# Fitting an antibody to BolA

A protein surface that mixes polar and greasy groups sets a binder two tasks: cover the hydrocarbon, and give buried polar groups partners to replace the water they lose. This site on the cell division protein BolA poses both, with amides, an aspartate and a histidine alongside alanine, leucine and methionine.

The BolA sequence: MTQILKGPVATEIETRLQNALTPQQLAVTDDSEKHRGHAGHDGSGESHFTVDIVSDHFTGQSRVARQRMVNAALADLLRDKVHALAIKARAPGEA

The starting antibody Fv, with its heavy and light variable domains: VH: QVQLVQSGAEVKKPGESVKVSCKASGYTFTDYSMHWVRQAPGQGLEWMGWILVIIDRAQYNEKFKGRVTITADKSTSTAYMELSSLRSEDTAVYYCARRSLYDAYWGQGTTVTVSS VL: DIQMTQSPSSLSASVGDRVTITCKASQNINTALAWYQQKPGKAPKLLISSASSLASGVPSRFSGSGSGTDFTLTISSLQPEDFATYFCQQYFKAPWTFGQGTKVEIK

Co-folded model of the target and the binder:
């Protein structure tokens, strides 16, 4: 699989999730370009992300609990760098 | 650098409980999950469960549900595994492991012997 | 539970030999497979994650391949320190399960 170039914020998101949640699958998409020029977007790089993650930590957990786990792993980044985060969190075997 | 140091060997009787500690050093304890894995004499490895340390949330292999409790003390950077209602088939070496996606560090193992 | 079956259960080889160990999962685990080395009296050591990604500090003579249900660990030129038991492990779905192991003995 060809690796897509990633900025430093996307790389840090990946590292933190890999360290904390040992994901079976992880995709971090930088959506910042799609949001450039919209109201509220400041034009800086690496501010909007989609995280698609599969982890056993999510087995038996509500959608809200899964989002809390991801948010906890990323806490400083969410406060300091990330303006918007979309989370797709699944347990193994879920569609 | 990264070290996981476990408590010493235990000899127990059936029906008792054992609590094994795993002291972590050389890294930020709350950035990682911690796993517990055991190995009976001459046998393979058996995953017991894990804990997401930052929110103190554990998940277990269903085989052990009701008998195993995995906890973490952030102030001492120490993880614990407690196994209750011990049986002779629980005789094993118990390991803690910090497993990220691409790295793993293991404690030295704690031998628990359950005999009458 | 996902069963992991290794073969062979043991093998003997000479220093410098190419060694191949296989691991079969009872269902598709994509690439969520790790390989470990364990020496007598020691904790396991991670060699490979994600089927083919070499762990930090692991010699390049170790390599992994496969996806789905069939996986292979290869040691390209066996060294005396490679005497050990090797385990595959799936982390696709809890409970995480290990193969029974392959004991590699040096002649």
């Amino acid at each position: 699989m060809t690796q897509i170039l990633k900025g430093p914020v996307a790389t840090e998101i990946e590292t933190r999730l890999q360290n904390a949640l040992t994901p079976q699958q992880l995709a971090v998409t930088d959506d910042s370009e799609k949001h450039r020029g919209h109201a509220g977007h400041d034009g800086s790089g690496e501010s909007h992300f989609t995280v698609d993650i599969v982890s056993d930590h999510f087995t038996g957990q509500s959608r809200v609990a899964r989002q809390r786990m991801v948010n906890a792993a990323l806490a400083d980044l969410l406060r300091d760098k990330v303006h918007a985060l979309a989370i797709k969190a699944r347990a193994p075997g879920e569609a | 650098q990264v070290q996981l140091v476990q408590s010493g060997a235990e000899v127990k009787k059936p029906g008792e409980s054992v609590k094994v500690s795993c002291k972590a050093s050389g890294y930020t304890f709350t950035d990682y999950s911690m796993h517990w894995v055991r190995q009976a004499p001459g046998q393979g490895l058996e995953w017991m469960g894990w804990i997401l340390v930052i929110i103190d949330r554990a998940q277990y292999n269903e085989k052990f549900k009701g008998r195993v409790t995995i906890t973490a003390d952030k102030s001492t950077s120490t993880a614990y595994m407690e196994l209750s209602s011990l049986r002779s088939e629980d005789t094993a070496v118990y390991y803690c492991a910090r497993r990220s996606l691409y790295d793993a560090y293991w404690g030295q193992g704690t031998t628990v012997t359950v005999s009458s | 539970d996902i069963q992991m079956t290794q073969s062979p259960s043991s093998l003997s080889a000479s220093v410098g030999d190419r060694v191949t160990i296989t691991c079969k999962a009872s269902q598709n685990i994509n690439t969520a497979l790790a390989w470990y080395q364990q020496k007598p009296g020691k904790a396991p050591k991670l060699l490979i994650s994600s089927a083919s990604s070499l762990a930090s500090g692991v010699p390049s003579r170790f390599s992994g391949s496969g996806s789905g249900t069939d996986f292979t660990l290869t040691i390209s030129s066996l060294q005396p320190e490679d005497f050990a038991t090797y385990f595959c492990q799936q982390y696709f779905k809890a409970p995480w399960t290990f193969g029974q192991g392959t004991k590699v003995e040096i002649k």

All structures and binding changes here are computed predictions, with nothing measured in a lab. Numbering runs sequentially along each chain, without an antibody numbering scheme. Antibody residues are marked heavy or light, and each mutant is compared with its parent sequence, the best design up to that point.

1. Light Trp96 rests against BolA Thr22 and hydrogen-bonds to Asp56. What does Trp96Asn do to complex formation? It is predicted to be strongly disfavoured, so tryptophan stays. No reliable bound arrangement emerges. Asparagine can donate a hydrogen bond, but probably lacks the reach and surface to serve both partners.

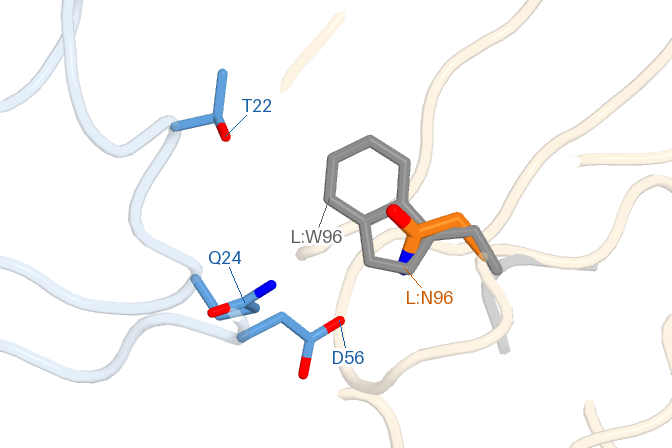
Light Trp96Asn with BolA Thr22, Gln24 and Asp56, showing the old side chain in gray, the new in orange and the target residues in blue. Each close-up shows one of several predicted models, with close polar atoms joined by dashes; the discussion ignores those that don't recur across predictions.

2. Light Lys93 only grazes BolA Asp56. Does Lys93Met improve on the parent sequence? No, predicted binding declines, and lysine is kept. The mutant's placement is uncertain. Losing a positive charge near the aspartate may matter, though so faint a contact explains little.

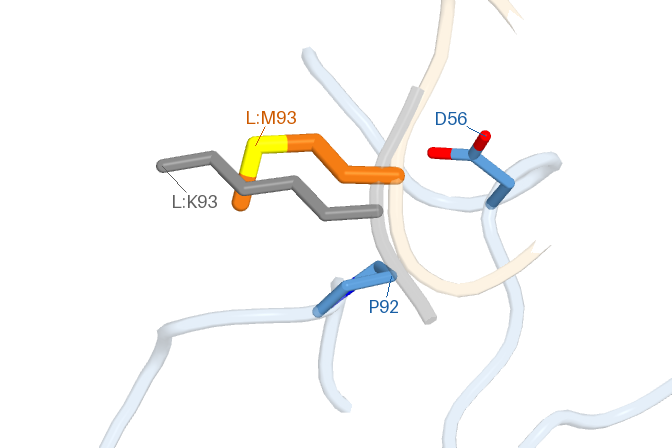
Light Lys93Met with BolA Asp56 and Pro92.

3. Heavy Ser33 brushes BolA Asn19, Ala20 and His57, while heavy Tyr102 lies against BolA Gln18. Does Ser33Asp/Tyr102Ser make the antibody bind better? No, it is expected to bind worse, and both replacements are dropped. Without a dependable model of the complex, the new charge, the missing ring or both could be responsible.

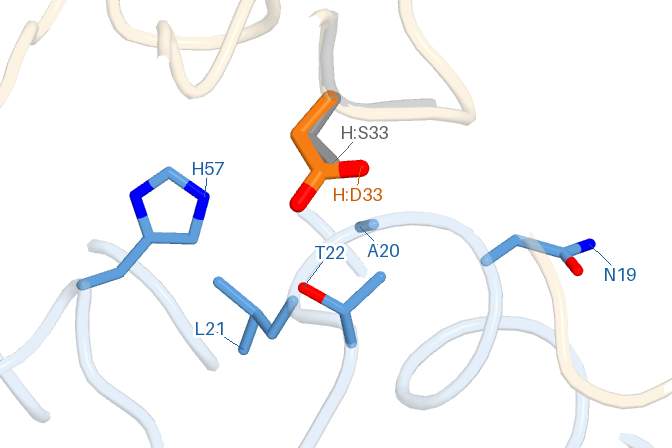
Heavy Ser33Asp with BolA Asn19, Ala20, Leu21, Thr22 and His57.

4. Heavy Ile51 has no consistent contact with the target, and the backbone of light Ala94 hydrogen-bonds to BolA Asp56. How does heavy Ile51Leu/light Ala94Tyr affect the complex? Its formation is predicted to be disfavoured, so the parent sequence stands. The binding geometry is unresolved. Tyrosine may crowd the aspartate, but its effect cannot be separated from the leucine's.

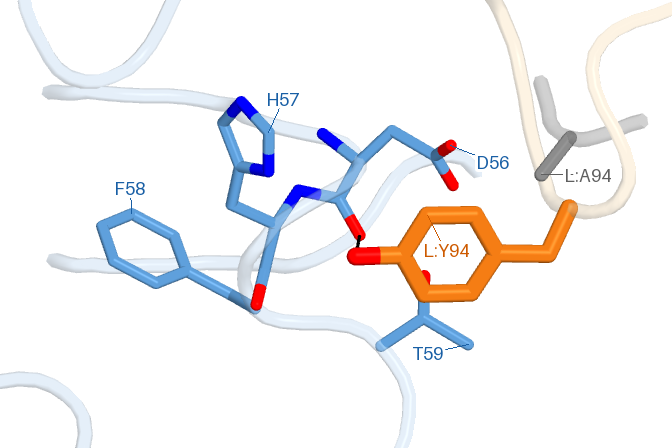
Light Ala94Tyr with BolA Asp56, His57, Phe58 and Thr59.

5. Light Tyr91 hydrogen-bonds through its backbone to BolA Gln24. Is binding improved in the Tyr91Thr version? No, computed binding falls, and tyrosine remains. The mutant cannot be placed with confidence. Threonine has the same backbone groups, which suggests that the ring contributes something of its own, perhaps support for the loop.

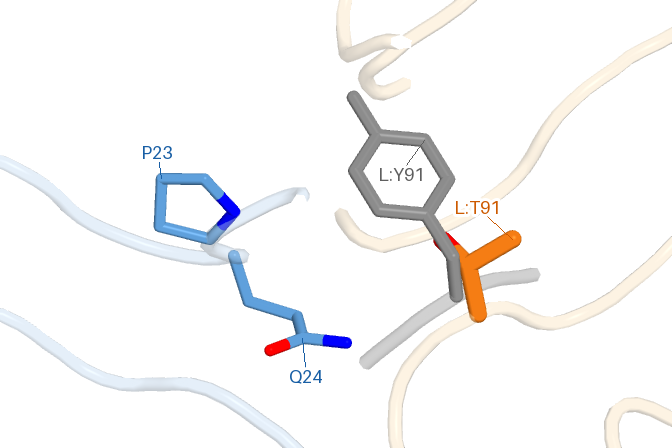
Light Tyr91Thr with BolA Pro23 and Gln24.

6. Light Ala94 holds BolA Asp56 through a backbone hydrogen bond. Does Ala94Ser give a better binder? Yes, predicted binding goes up, and this mutant becomes the parent sequence. The backbone bond persists, and no new contact accounts for the gain. A small hydroxyl plausibly suits the neighbourhood of a carboxylate.

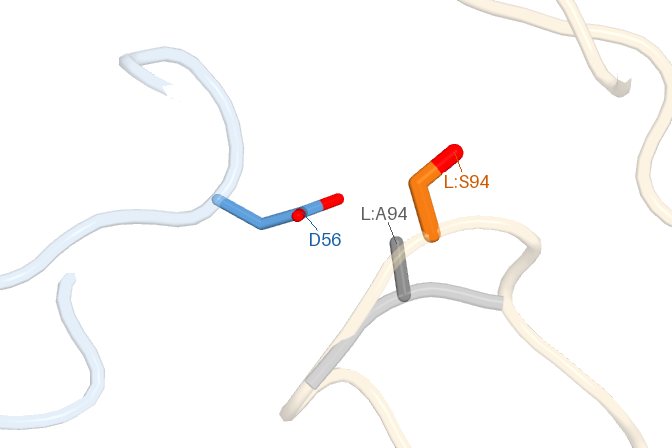
Light Ala94Ser with BolA Asp56.

7. Heavy Asp31 skims BolA Asn19 and Ala20. Light Phe92 leans on BolA Pro92, with its backbone bonded to Gln24. What follows from heavy Asp31Glu/light Phe92Tyr? Complex formation is predicted to be favoured, and both replacements carry forward. The longer glutamate packs against BolA Arg16 and forms a salt bridge with it, although it also nears the like-charged Glu12. Tyrosine keeps phenylalanine's contacts and adds a hydrogen bond to the backbone of BolA Gly93. Either replacement, or both, could supply the gain.

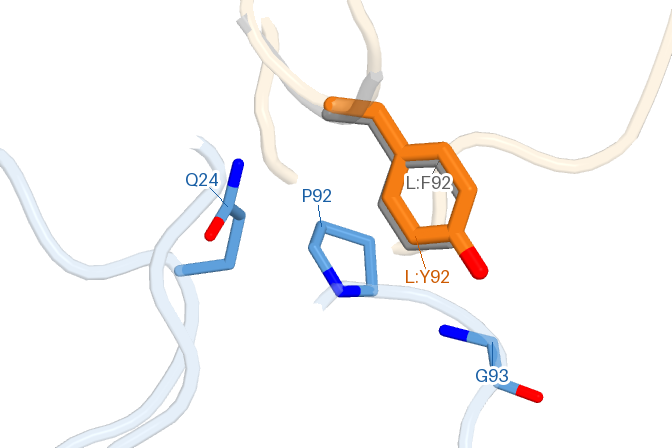
Light Phe92Tyr with BolA Gln24, Pro92 and Gly93.

8. Light Ser94 now hydrogen-bonds to BolA Asp56 through both backbone and side chain. Does Ser94Glu improve binding? No, modelled binding declines sharply, so serine stays. No convincing complex emerges. Glutamate probably puts extra bulk and a repelling negative charge where the aspartate had a hydrogen-bond donor.

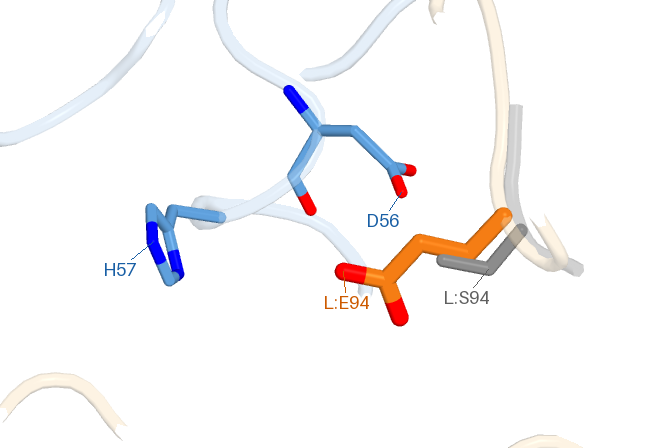
Light Ser94Glu with BolA Asp56 and His57.

9. Heavy Tyr32 lies against BolA Asn19 and hydrogen-bonds to it, while light Trp96 engages BolA Thr22 and Asp56. Does heavy Tyr32Leu/light Trp96Lys bind better? No, it is predicted to bind far worse, and neither replacement is kept. The antibody sits differently, with leucine against BolA Asp76 and lysine just reaching Asn19. Removing both aromatics probably unseats the original arrangement, though their shares of the loss are unknown.

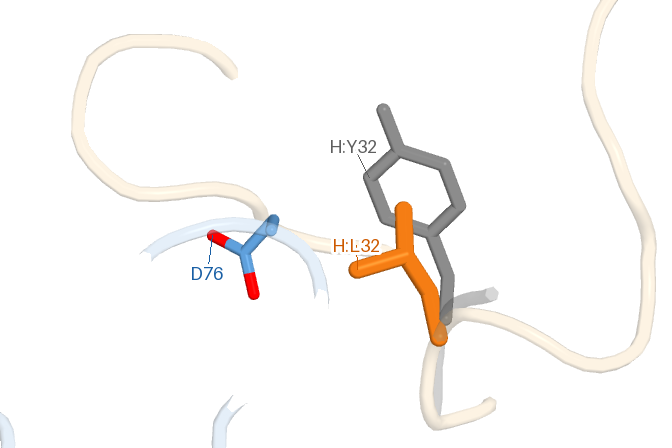
Heavy Tyr32Leu with BolA Asp76.

10. In the current parent sequence, light Tyr91 touches BolA Thr22 as well as making its backbone bond to Gln24. What does Tyr91Gly mean for complex formation? It is predicted to be disfavoured, and tyrosine is retained. Glycine preserves the backbone bond but loses the Thr22 contact. Light Trp96 also leaves that threonine, and heavy Gln59 loses a hydrogen bond to BolA His57. As with the threonine mutant, the ring seems to matter, perhaps by bracing its neighbours.

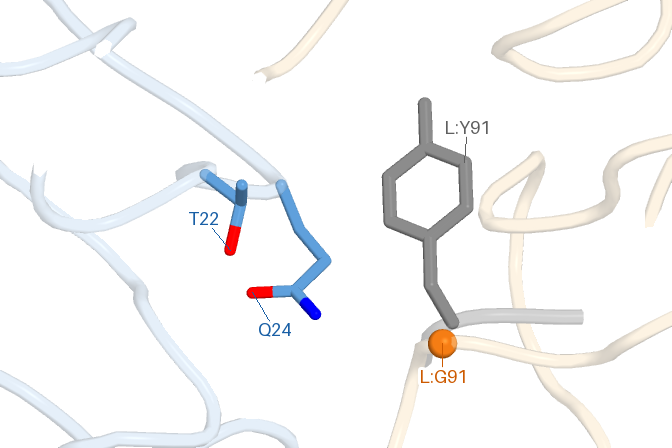
Light Tyr91Gly with BolA Thr22 and Gln24.

11. Light Ser94 offers both its hydroxyl and its backbone to BolA Asp56. Is the Ser94Val version an improvement? No, predicted binding drops steeply, leaving the parent sequence unchanged. The mutant has no trustworthy position on the target. Valine is uncharged, so repulsion cannot explain every loss here. Added bulk and a missing hydroxyl would fit both this mutant and the glutamate one.

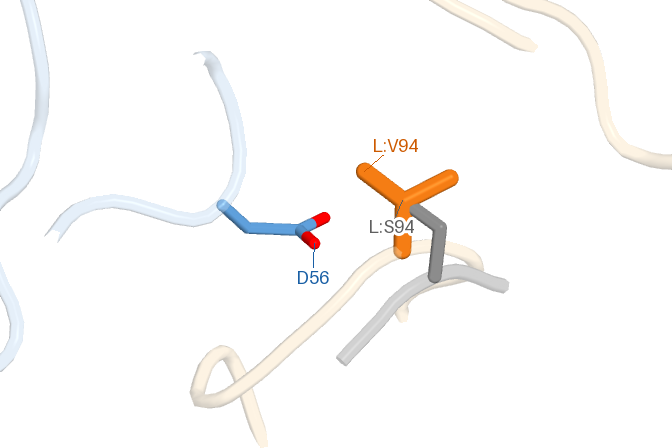
Light Ser94Val with BolA Asp56.

12. Heavy Ser33 sits in glancing contact with BolA Asn19, Ala20, Thr22 and His57. Does Ser33Asp alone strengthen binding? No, binding is expected to be much weaker, so serine remains. The antibody adopts another orientation, in which the aspartate has no stable target partner. The original spot may be too enclosed for a carboxylate, which is costly to strip of water.

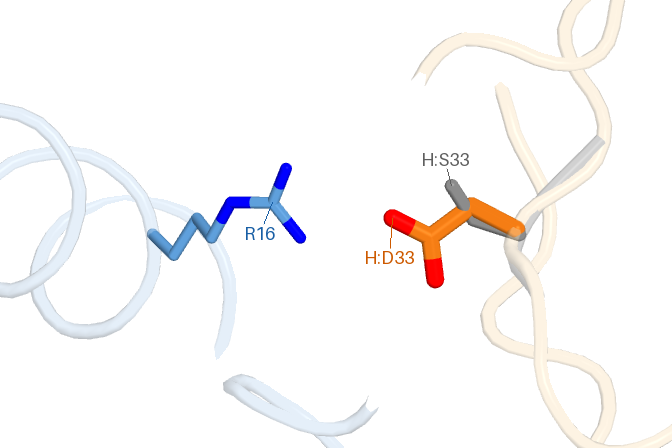
Heavy Ser33Asp with BolA Arg16.

13. Heavy Tyr32 meets BolA Asn19 through both packing and a hydrogen bond. How does the complex respond to Tyr32His? Its formation is predicted to be disfavoured, and tyrosine stays. Histidine keeps the packing but loses the bond, possibly because it is shorter. Heavy Glu31 is also no longer close to BolA Glu12, but any relief from repulsion appears insufficient to compensate.

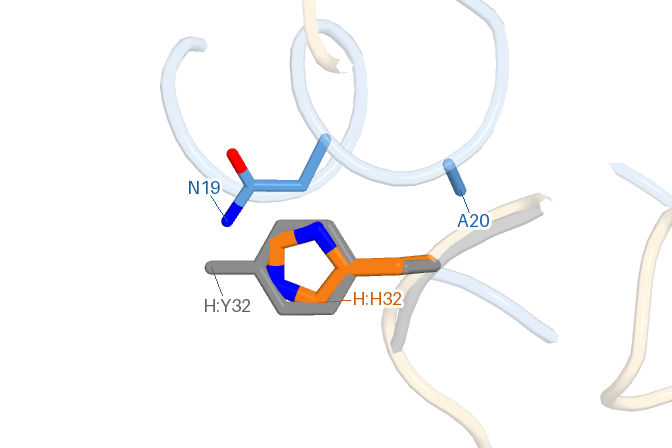
Heavy Tyr32His with BolA Asn19 and Ala20.

14. Heavy Ser33 grazes BolA Asn19, Ala20, Thr22 and His57, and heavy Ile54 rests on BolA Ala72. Does Ser33Tyr/Ile54Tyr improve on the parent sequence? No, computed binding declines greatly, and the pair is discarded. The bound structure is uncertain. Crowding is a reasonable guess, but it cannot be pinned on either ring.

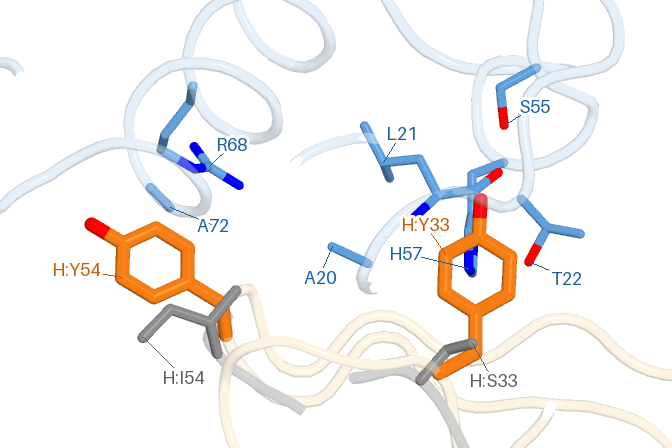
Heavy Ser33Tyr/Ile54Tyr with BolA residues including Ala20, Thr22, His57, Arg68 and Ala72.

15. Heavy Arg57 hydrogen-bonds to BolA Gln61 and lies against both Gln61 and Met69. Does Arg57Ile make the antibody bind better? Yes, predicted binding rises, and isoleucine joins the parent sequence. It gives up Gln61 but keeps Met69, while light Tyr92 gains packing against BolA Gln24. A compact hydrophobic side chain probably suits the methionine better than a flexible, charged one.

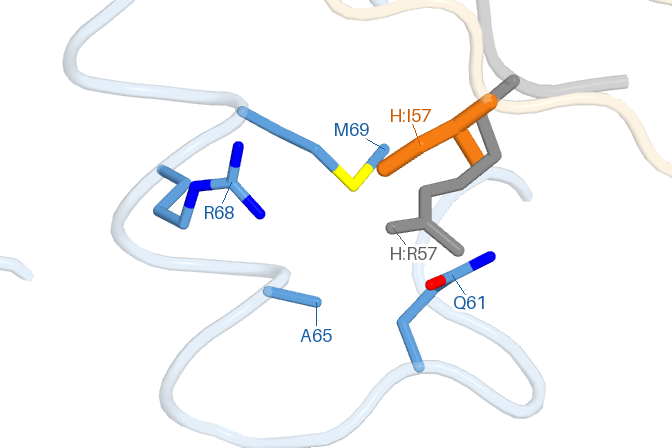
Heavy Arg57Ile with BolA Gln61, Ala65, Arg68 and Met69.

The best design overall combines heavy Asp31Glu/Arg57Ile with light Phe92Tyr/Ala94Ser. It is predicted to bind far better than the starting antibody, with moderate confidence in the modelled interface.

Its sequence: VH: QVQLVQSGAEVKKPGESVKVSCKASGYTFTEYSMHWVRQAPGQGLEWMGWILVIIDIAQYNEKFKGRVTITADKSTSTAYMELSSLRSEDTAVYYCARRSLYDAYWGQGTTVTVSS VL: DIQMTQSPSSLSASVGDRVTITCKASQNINTALAWYQQKPGKAPKLLISSASSLASGVPSRFSGSGSGTDFTLTISSLQPEDFATYFCQQYYKSPWTFGQGTKVEIK

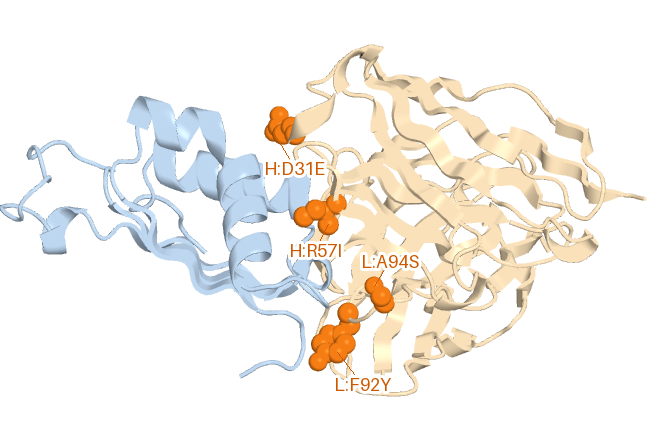
The whole final complex, with BolA in pale blue, the antibody in pale orange and the side chains that differ from the start as orange spheres.

For this site, the predictions favour well-fitted hydrogen-bond donors at BolA Asp56, supplied by the small light Ser94 and the broad light Trp96. They also favour tyrosine at light 91, against BolA Thr22, and at heavy 32, against BolA Asn19. Heavy Glu31 and light Tyr92 are supported only as a pair. In the final model, the glutamate contacts BolA Arg16 and Asn19 and the tyrosine contacts Gln24 and Pro92, without the earlier salt bridge or Gly93 bond.

The greasy patch of BolA Ala20, Leu21, Met69 and Ala72 appears to suit aliphatic side chains, here heavy Leu52, Ile54, Ile55 and Ile57. Heavy Trp50 on BolA His57 and heavy Leu101 on BolA Gln18 also contribute to the modelled interface, though no mutant tests them. Heavy Ser33, which ends up bonded to the backbone of BolA Ala20, looks best left small and neutral.

The predictions argue against acidic side chains at heavy 33 or light 94, extra bulk at light 94, methionine in place of light Lys93, and smaller substitutes for the aromatics at heavy 32, light 91 and light 96.